A minibinder for a Burkholderiales universal stress protein

The starting design is a 92-residue minibinder that lays its first strand along a strand of the target, a universal stress protein from Burkholderiales. All structures and binding outcomes here are computational estimates, and none has been measured.

Target sequence: MYKTILVPTDGTALSDKAISAAIQYASIHKGCKIIGMTVAEPLPLTQLETFTKSQESDYLSREHKIAEERVNRIAEQAKAAGVPFDTVILQSSKPHEEIVHAAAKYDCDCIFMASNGRKGLNKLFIGSETQKVLATTSIPVLVYR

Starting binder: GLKRRYAFRGIDDSTSPEEDLIRVGNVLKTLRYVKEKGDKSIYSKEDLKEILKILKKDKKYMKKKVKEDPSKINKKVLKSVKKAIKVAKELL

Folding the sequences together gives this model.
């Protein structure tokens, strides 16, 4: 029985399957907690120094709003199901590193995640970020396709 | 429990200087955005305290790293960390 499940989301329908499964699991197994997370894209290095102040402001506002909406989707479902939860937003160009780090930081004993991210939705292929998580984490990963 | 955290991962031996510059640069720009717009919805007081704590550790780490390797990139990272500390303090 898992006690703390990390559920990364990138806002795709496939990640929604992982969210629903994690919440269903935690609703059945009392004491199970959900850590919902998203990794927001940073301003690219090539643009860190070239954006106008207006472009930076628009970018940051948009990225923050998108990240909040993604984790709020988890929070709303967990709350409706009476499941204990926390949510975390991180900013990084390497989502897989943050996922593995967060699992350790929050003492997660399982990760529920999609087989693919926002690019290359090929059901015959595991996405690169998911492959990297599988290669580097020591805890169980449930991959949804 | 904690409903939402905007978290920050500090600098250590596992990160490259280029990654460090991106991550610290983006935290600095987000802190400036929060200060300029007065948008308190992004960072809670607790988030700001944690970010400042991490940045102070990063400053100590980067001062040592610049002494050992005074490359342009390491100096840029240290400079960005110092700027981010200043803005984080102004918000607290």
């Amino acid at each position: 029985m898992y006690k703390t499940i990390l559920v990364p989301t990138d806002g795709t329908a496939l990640s929604d399957k992982a969210i629903s499964a994690a919440i269903q699991y935690a609703s059945i197994h009392k004491g199970c907690k959900i850590i919902g997370m998203t990794v927001a894209e940073p301003l690219p290095l090539t643009q860190l120094e070239t954006f106008t102040k207006s472009q930076e402001s628009d970018y940051l506002s948009r990225e923050h709003k998108i990240a909040e909406e993604r984790v709020n989707r988890i929070a709303e479902q967990a709350k409706a199901a009476g499941v204990p939860f926390d949510t975390v937003i991180l900013q990084s160009s390497k989502p897989h590193e943050e996922i593995v780090h967060a699992a350790a930081k929050y003492d997660c004993d399982c990760i529920f995640m999609a087989s693919n991210g926002r690019k290359g939705l090929n059901k015959l292929f595991i996405g690169s970020e998911t492959q990297k998580v599988l290669a580097t984490t020591s805890i169980p990963v449930l991959v949804y396709r | 429990g904690l409903k939402r955290r905007y978290a920050f991962r500090g600098i250590d031996d596992s990160t490259s200087p280029e990654e460090d510059l991106i991550r610290v640069g983006n935290v600095l720009k987000t802190l400036r955005y929060v200060k300029e717009k007065g948008d308190k919805s992004i960072y809670s007081k607790e988030d700001l305290k944690e970010i400042l704590k991490i940045l102070k550790k990063d400053k100590k780490y980067m001062k040592k790293k610049v002494k050992e390797d005074p490359s342009k990139i390491n100096k840029k990272v240290l400079k960005s960390v110092k700027k981010a500390i200043k803005v984080a303090k102004e918000l607290l």

Binder Lys3, Arg5 and Ala7 pair through their backbones with target Thr87 and Ile89, while binder Arg9 forms salt bridges with target Glu97 and Glu98. The binder's first helix covers the target's Pro42 to Leu45 stretch and reaches Leu60. Each variant is built on and compared with the best design so far, called the parent sequence.

Will p.Lys29Trp let the binder engage the target more strongly? No, predicted binding is about as strong, so the parent sequence stays. In the first helix, Lys29 has a salt bridge with target Glu56 and a hydrogen bond to the Leu48 backbone. Tryptophan instead rests against target Leu43, Leu45, Glu49 and Glu56, while binder Leu21 and Ile22 lose Leu45. The gains and losses may cancel.

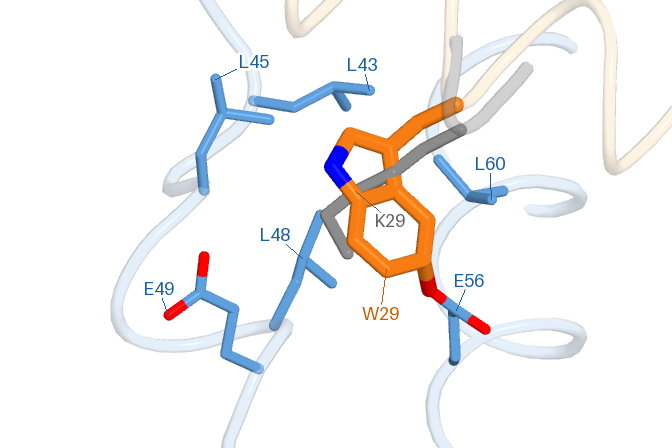
Position 29 in p.Lys29Trp near target Leu43, Leu45, Glu49 and Glu56, with the old side chain gray, the new one orange and target residues blue. These views use one predicted model apiece and draw its polar contacts as dashes; the text goes by what most predictions agree on, which may be fewer bonds.

Does p.Asn26Gln reduce the binder's affinity? No, predicted affinity seems steady, and the substitution is not kept. The longer amide in the first helix retains target Pro42 and Gln91 but gives up its packing and backbone hydrogen bond with Leu43. A new hydrogen bond from binder Thr30 to target Gln91 may compensate.

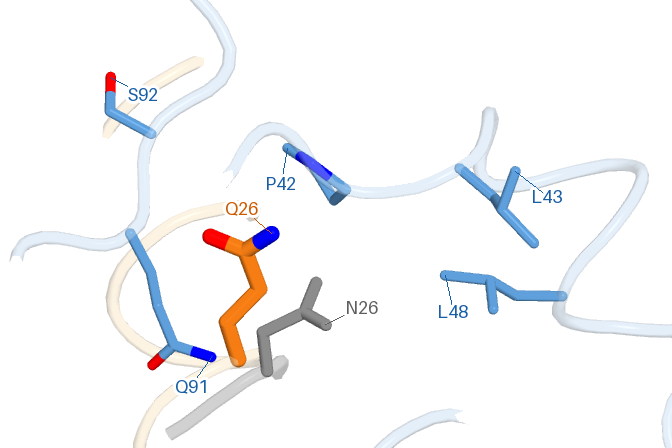
The p.Asn26Gln site with target Pro42, Leu43 and Gln91.

Could p.Arg5Phe + p.Ala7Glu + p.Arg23Asn boost binding? No, the model suggests weaker binding, and the set is dropped. Glu7 gains bonds to target Lys105 and Tyr106, and helical position 23 remains marginal. However, binder positions 3 and 5 lose their backbone pairing with the target. A frayed strand is a plausible cause, though no single substitution can be blamed.

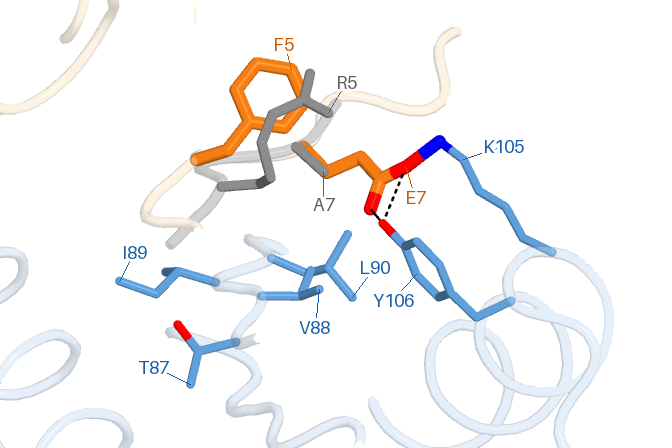
The p.Arg5Phe and p.Ala7Glu sites with target Thr87, Ile89, Lys105 and Tyr106.

Is p.Arg9Pro predicted to improve on the parent sequence? No, it is a large step backward and is discarded. Arg9, in the loop after the strand, pairs with target Glu97 and Glu98 and leans on His101. Proline removes the charge and constrains the backbone, and either might matter. The complex cannot be modelled reliably, so its new contacts are unknown.

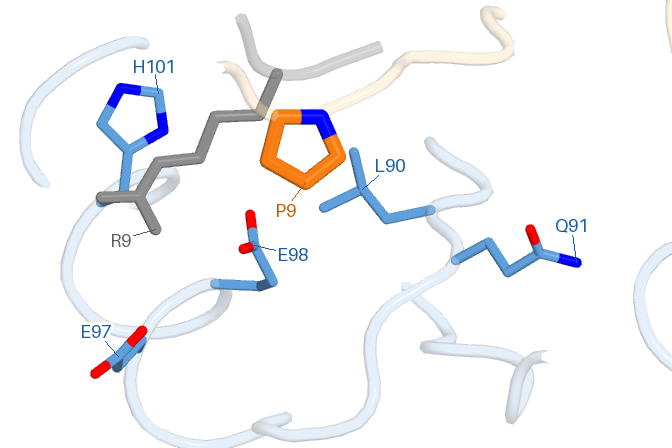
The p.Arg9Pro site with target Glu97, Glu98 and His101.

What is the expected affinity change for p.Ile22Leu? An increase, making this the new parent sequence. This first-helix position trades target Pro42 for Pro44 and keeps Leu45. Leucine branches farther from the backbone, which may suit both the helix and this nonpolar patch, even though binder Asn26 loses its hydrogen bond and Lys76 its salt bridge.

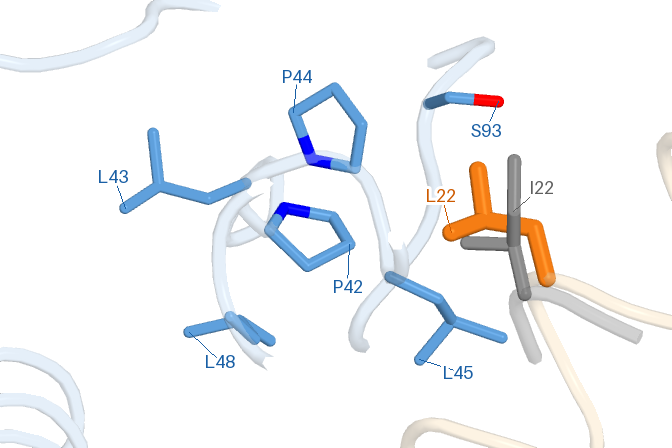
The p.Ile22Leu site with target Pro42, Pro44 and Leu45.

If we swap in p.Ser41Thr, does the binder hold on any differently? Not in the prediction, so the parent sequence stands. The loop serine only grazes target Glu68 and threonine makes no consistent contact, leaving the added methyl group little to do.

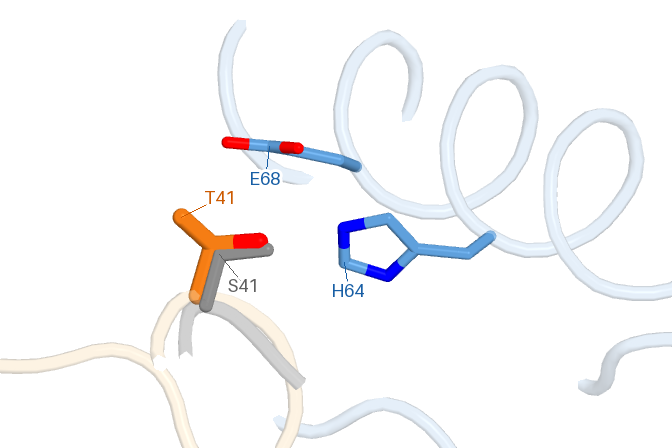
The p.Ser41Thr site with target His64 and Glu68.

Will p.Leu2Gln + p.Lys29Leu + p.Ser41Thr let the binder engage more strongly? Yes, stronger binding is predicted, and all three enter the parent sequence. Where Leu2 had no stable contact, Gln2 lies against target Phe85 and makes backbone hydrogen bonds with Phe85 and Asp86, apparently extending the strand pairing. Leu29 gives up the salt bridge but packs against target Leu48, Glu56 and Leu60. Binder Arg23 gains a salt bridge with target Glu97, and Asn26 regains Leu43. Thr41 stays peripheral and was neutral alone, which points toward the other two without separating them.

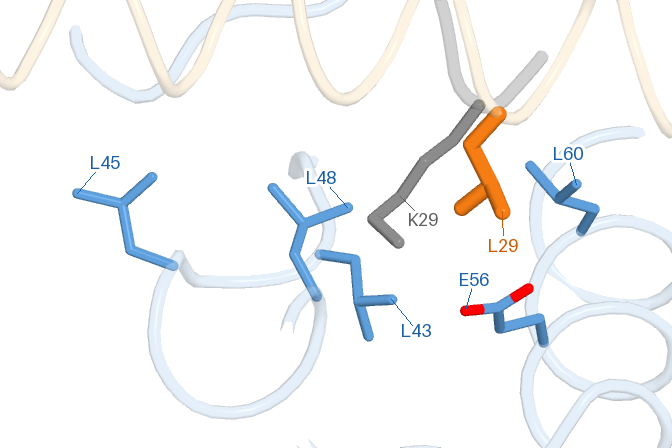
The p.Lys29Leu site with target Leu48, Glu56 and Leu60.

Does p.Ala7Ser reduce affinity? Yes, computed affinity decreases, so alanine stays. Serine preserves the strand pairing with target Ile89 and hydrogen bonds to Lys105, but no longer packs against Leu90. Binder Arg9 also loses its salt bridge with target Glu98. A hydroxyl may be unwelcome beside the nonpolar leucine.

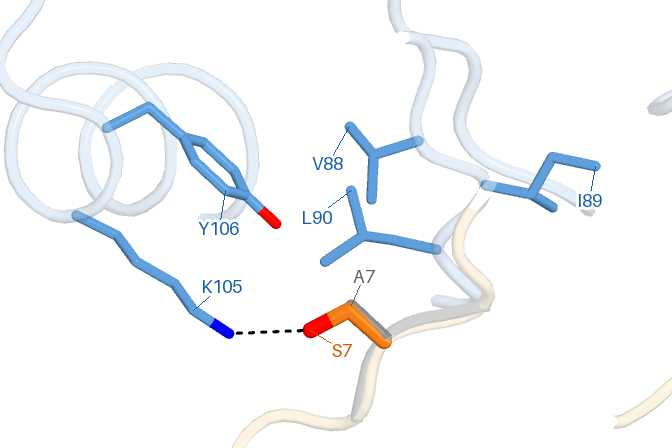
The p.Ala7Ser site with target Ile89, Leu90 and Lys105.

Could p.Leu22Met boost binding? No, predicted binding stays level, and leucine is retained. Leu22 now touches target Pro42, Pro44 and Leu45, whereas methionine keeps only Pro42. The contacts do not explain the tie, although both side chains are nonpolar and favor helices.

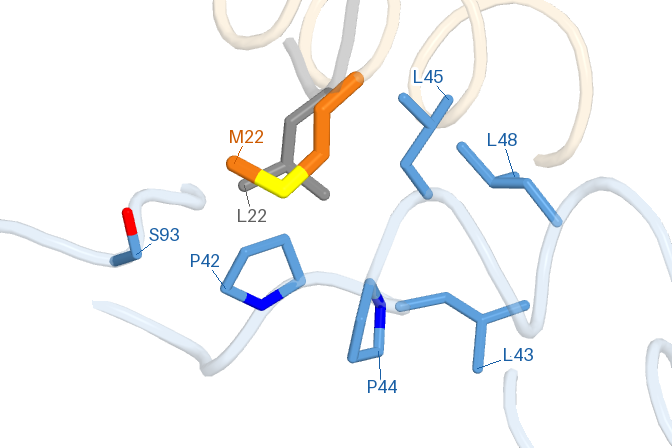
The p.Leu22Met site with target Pro42, Pro44 and Leu45.

Is p.Glu50Tyr predicted to be an improvement? No, it is a step backward and is left out. In the binder's second helix, a salt bridge with target Lys105 becomes a neutral hydrogen bond, and binder Arg23 loses its bridge to target Glu97. The lysine seems to prefer an acidic partner.

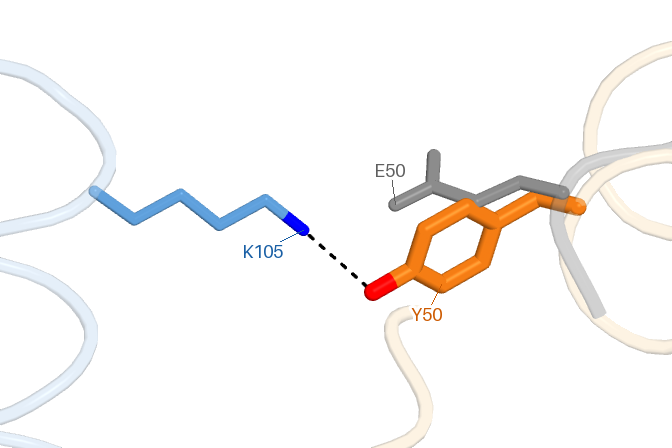
The p.Glu50Tyr site with target Lys105.

What is the expected affinity change for p.Tyr6Leu? A decrease, so tyrosine remains. From the strand, Tyr6 lies against target His64, Glu68 and Ile89 and hydrogen bonds to Glu68. Leu6 instead faces target Val88, Leu90, Lys105 and Tyr106, while Gln2 replaces Lys3 as the binder's partner for target Thr87. The strand appears to slip by one residue, suggesting that tyrosine helps set its alignment.

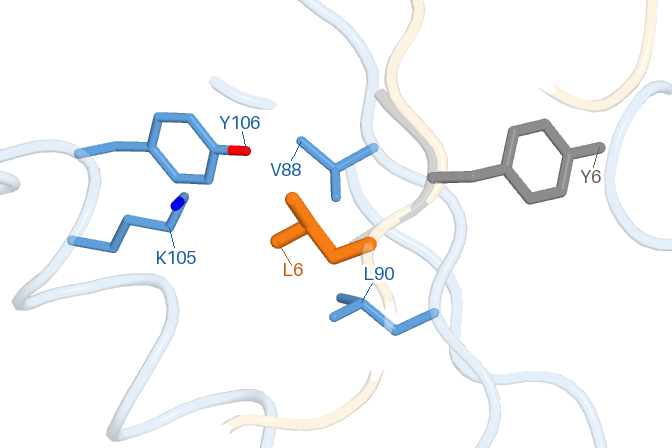
The p.Tyr6Leu site, with the old binder overlaid on the new pose, beside target Val88, Leu90, Lys105 and Tyr106.

With p.Ala7Thr, does the binder hold on any differently? Yes, its modelled hold weakens, and alanine stays. Threonine preserves the contacts with target Ile89 and Leu90, but binder Tyr6 loses its hydrogen bond to target Glu68 and Arg9 its bridge to Glu98. As with serine, a larger, more polar side chain may disturb its neighbors.

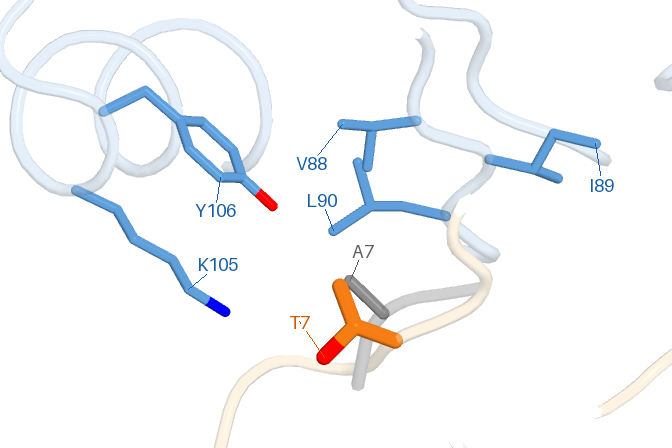
The p.Ala7Thr site with target Ile89 and Leu90.

Will p.Asn26Ile let the binder engage more strongly? Yes, according to the prediction, and it joins the parent sequence. Isoleucine keeps target Pro42 and Gln91 but loses Leu43, as glutamine did, and a few contacts elsewhere disappear too. The contacts alone do not explain the gain, but a nonpolar side chain may be easier than an amide to bury against proline.

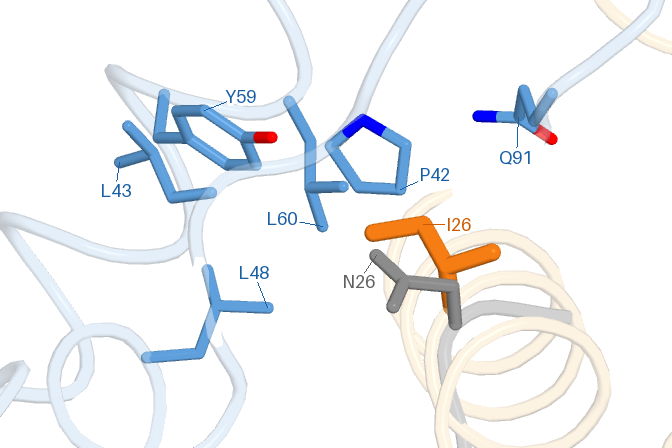
The p.Asn26Ile site with target Pro42, Leu43 and Gln91.

Does p.Asp69Asn reduce affinity? No, expected affinity is steady, and the parent sequence is unchanged. Neither residue in this binder loop makes lasting contact with the target, so the charge probably matters little.

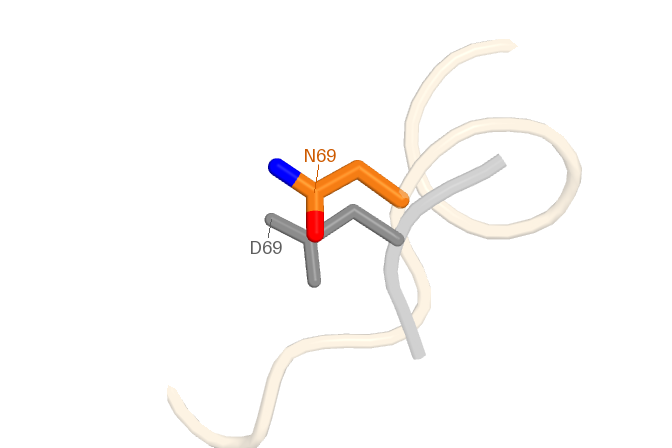
The p.Asp69Asn site, with no target residue close enough to draw.

Could p.Arg9Leu boost binding? No, predicted binding falls sharply, so arginine stays. Leucine nestles among target Leu90, Glu98, His101, Ala102, Lys105 and Tyr106 but cannot form the salt bridge with Glu97. Binder Lys3 also loses its backbone bonds, and Ala7 leaves target Leu90. Together with the proline result, this suggests that arginine's charge and reach anchor the pose.

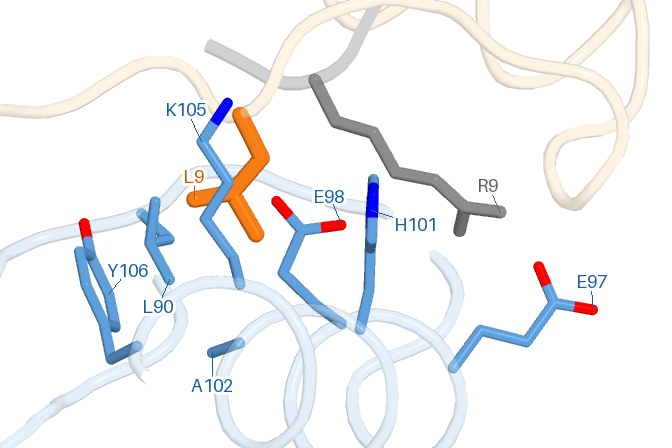
The p.Arg9Leu site with target Leu90, Glu97, Glu98 and His101.

Is p.Glu18Asp + p.Ile42Leu + p.Lys76Arg predicted to be an improvement? No, it is a step backward and is not adopted. Position 18 in the first helix still lacks a stable contact, loop position 42 still meets target His64, and position 76 in the third helix still pairs with target Glu49. Binder Tyr6 moves its hydrogen bond from target His64 to Glu68, and Arg23 gains salt bridges with Glu97 and Glu98. These contacts neither explain the decline nor single out a substitution.

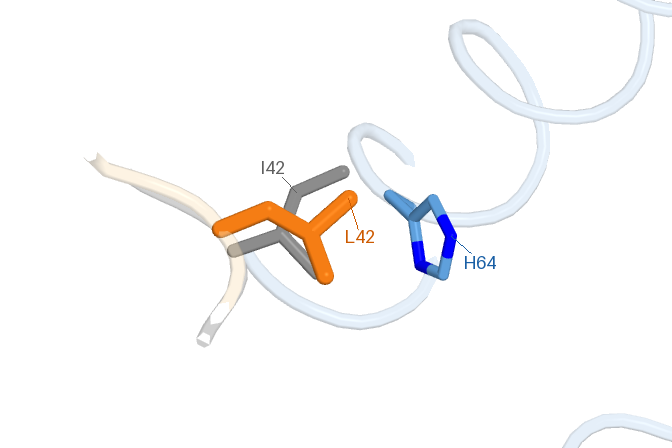
The p.Ile42Leu site with target His64.

The best design overall carries p.Leu2Gln + p.Ile22Leu + p.Asn26Ile + p.Lys29Leu + p.Ser41Thr. It is predicted to bind far better than the starting design, with a confidently modelled interface.

Final binder: GQKRRYAFRGIDDSTSPEEDLLRVGIVLLTLRYVKEKGDKTIYSKEDLKEILKILKKDKKYMKKKVKEDPSKINKKVLKSVKKAIKVAKELL

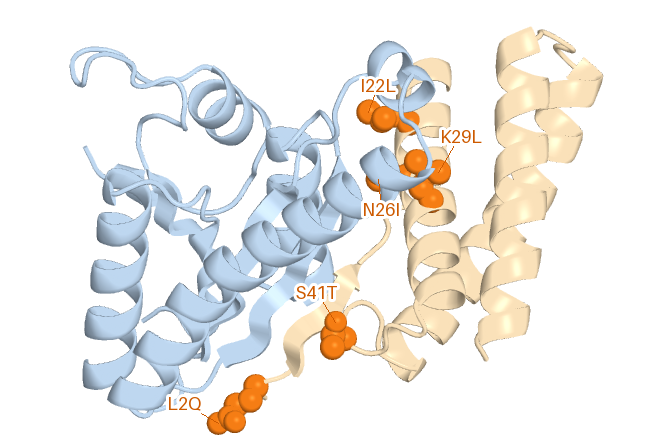
The final complex, with the target pale blue, the binder pale orange and side chains that differ from the start as orange spheres.

The predictions favor a binder whose residues 2 to 7 pair, backbone to backbone, along target Phe85 to Ile89. They favor tyrosine at binder position 6 against target His64, a small alanine at 7 against Leu90, and above all arginine at 9 beside Glu97, Glu98 and His101. Binder position 50 does better with glutamate than tyrosine opposite target Lys105.

On the first helix, the predictions favor nonpolar side chains near target Pro42: leucine or methionine at binder position 22 and isoleucine at 26. Leucine at 29 and glutamine at 2 are supported only in combination, and the substitutions at 41 and 69 make little difference alone. The changes to avoid are those that shift or fray the strand, put a hydroxyl at position 7 or remove Arg9, even when they offer new contacts.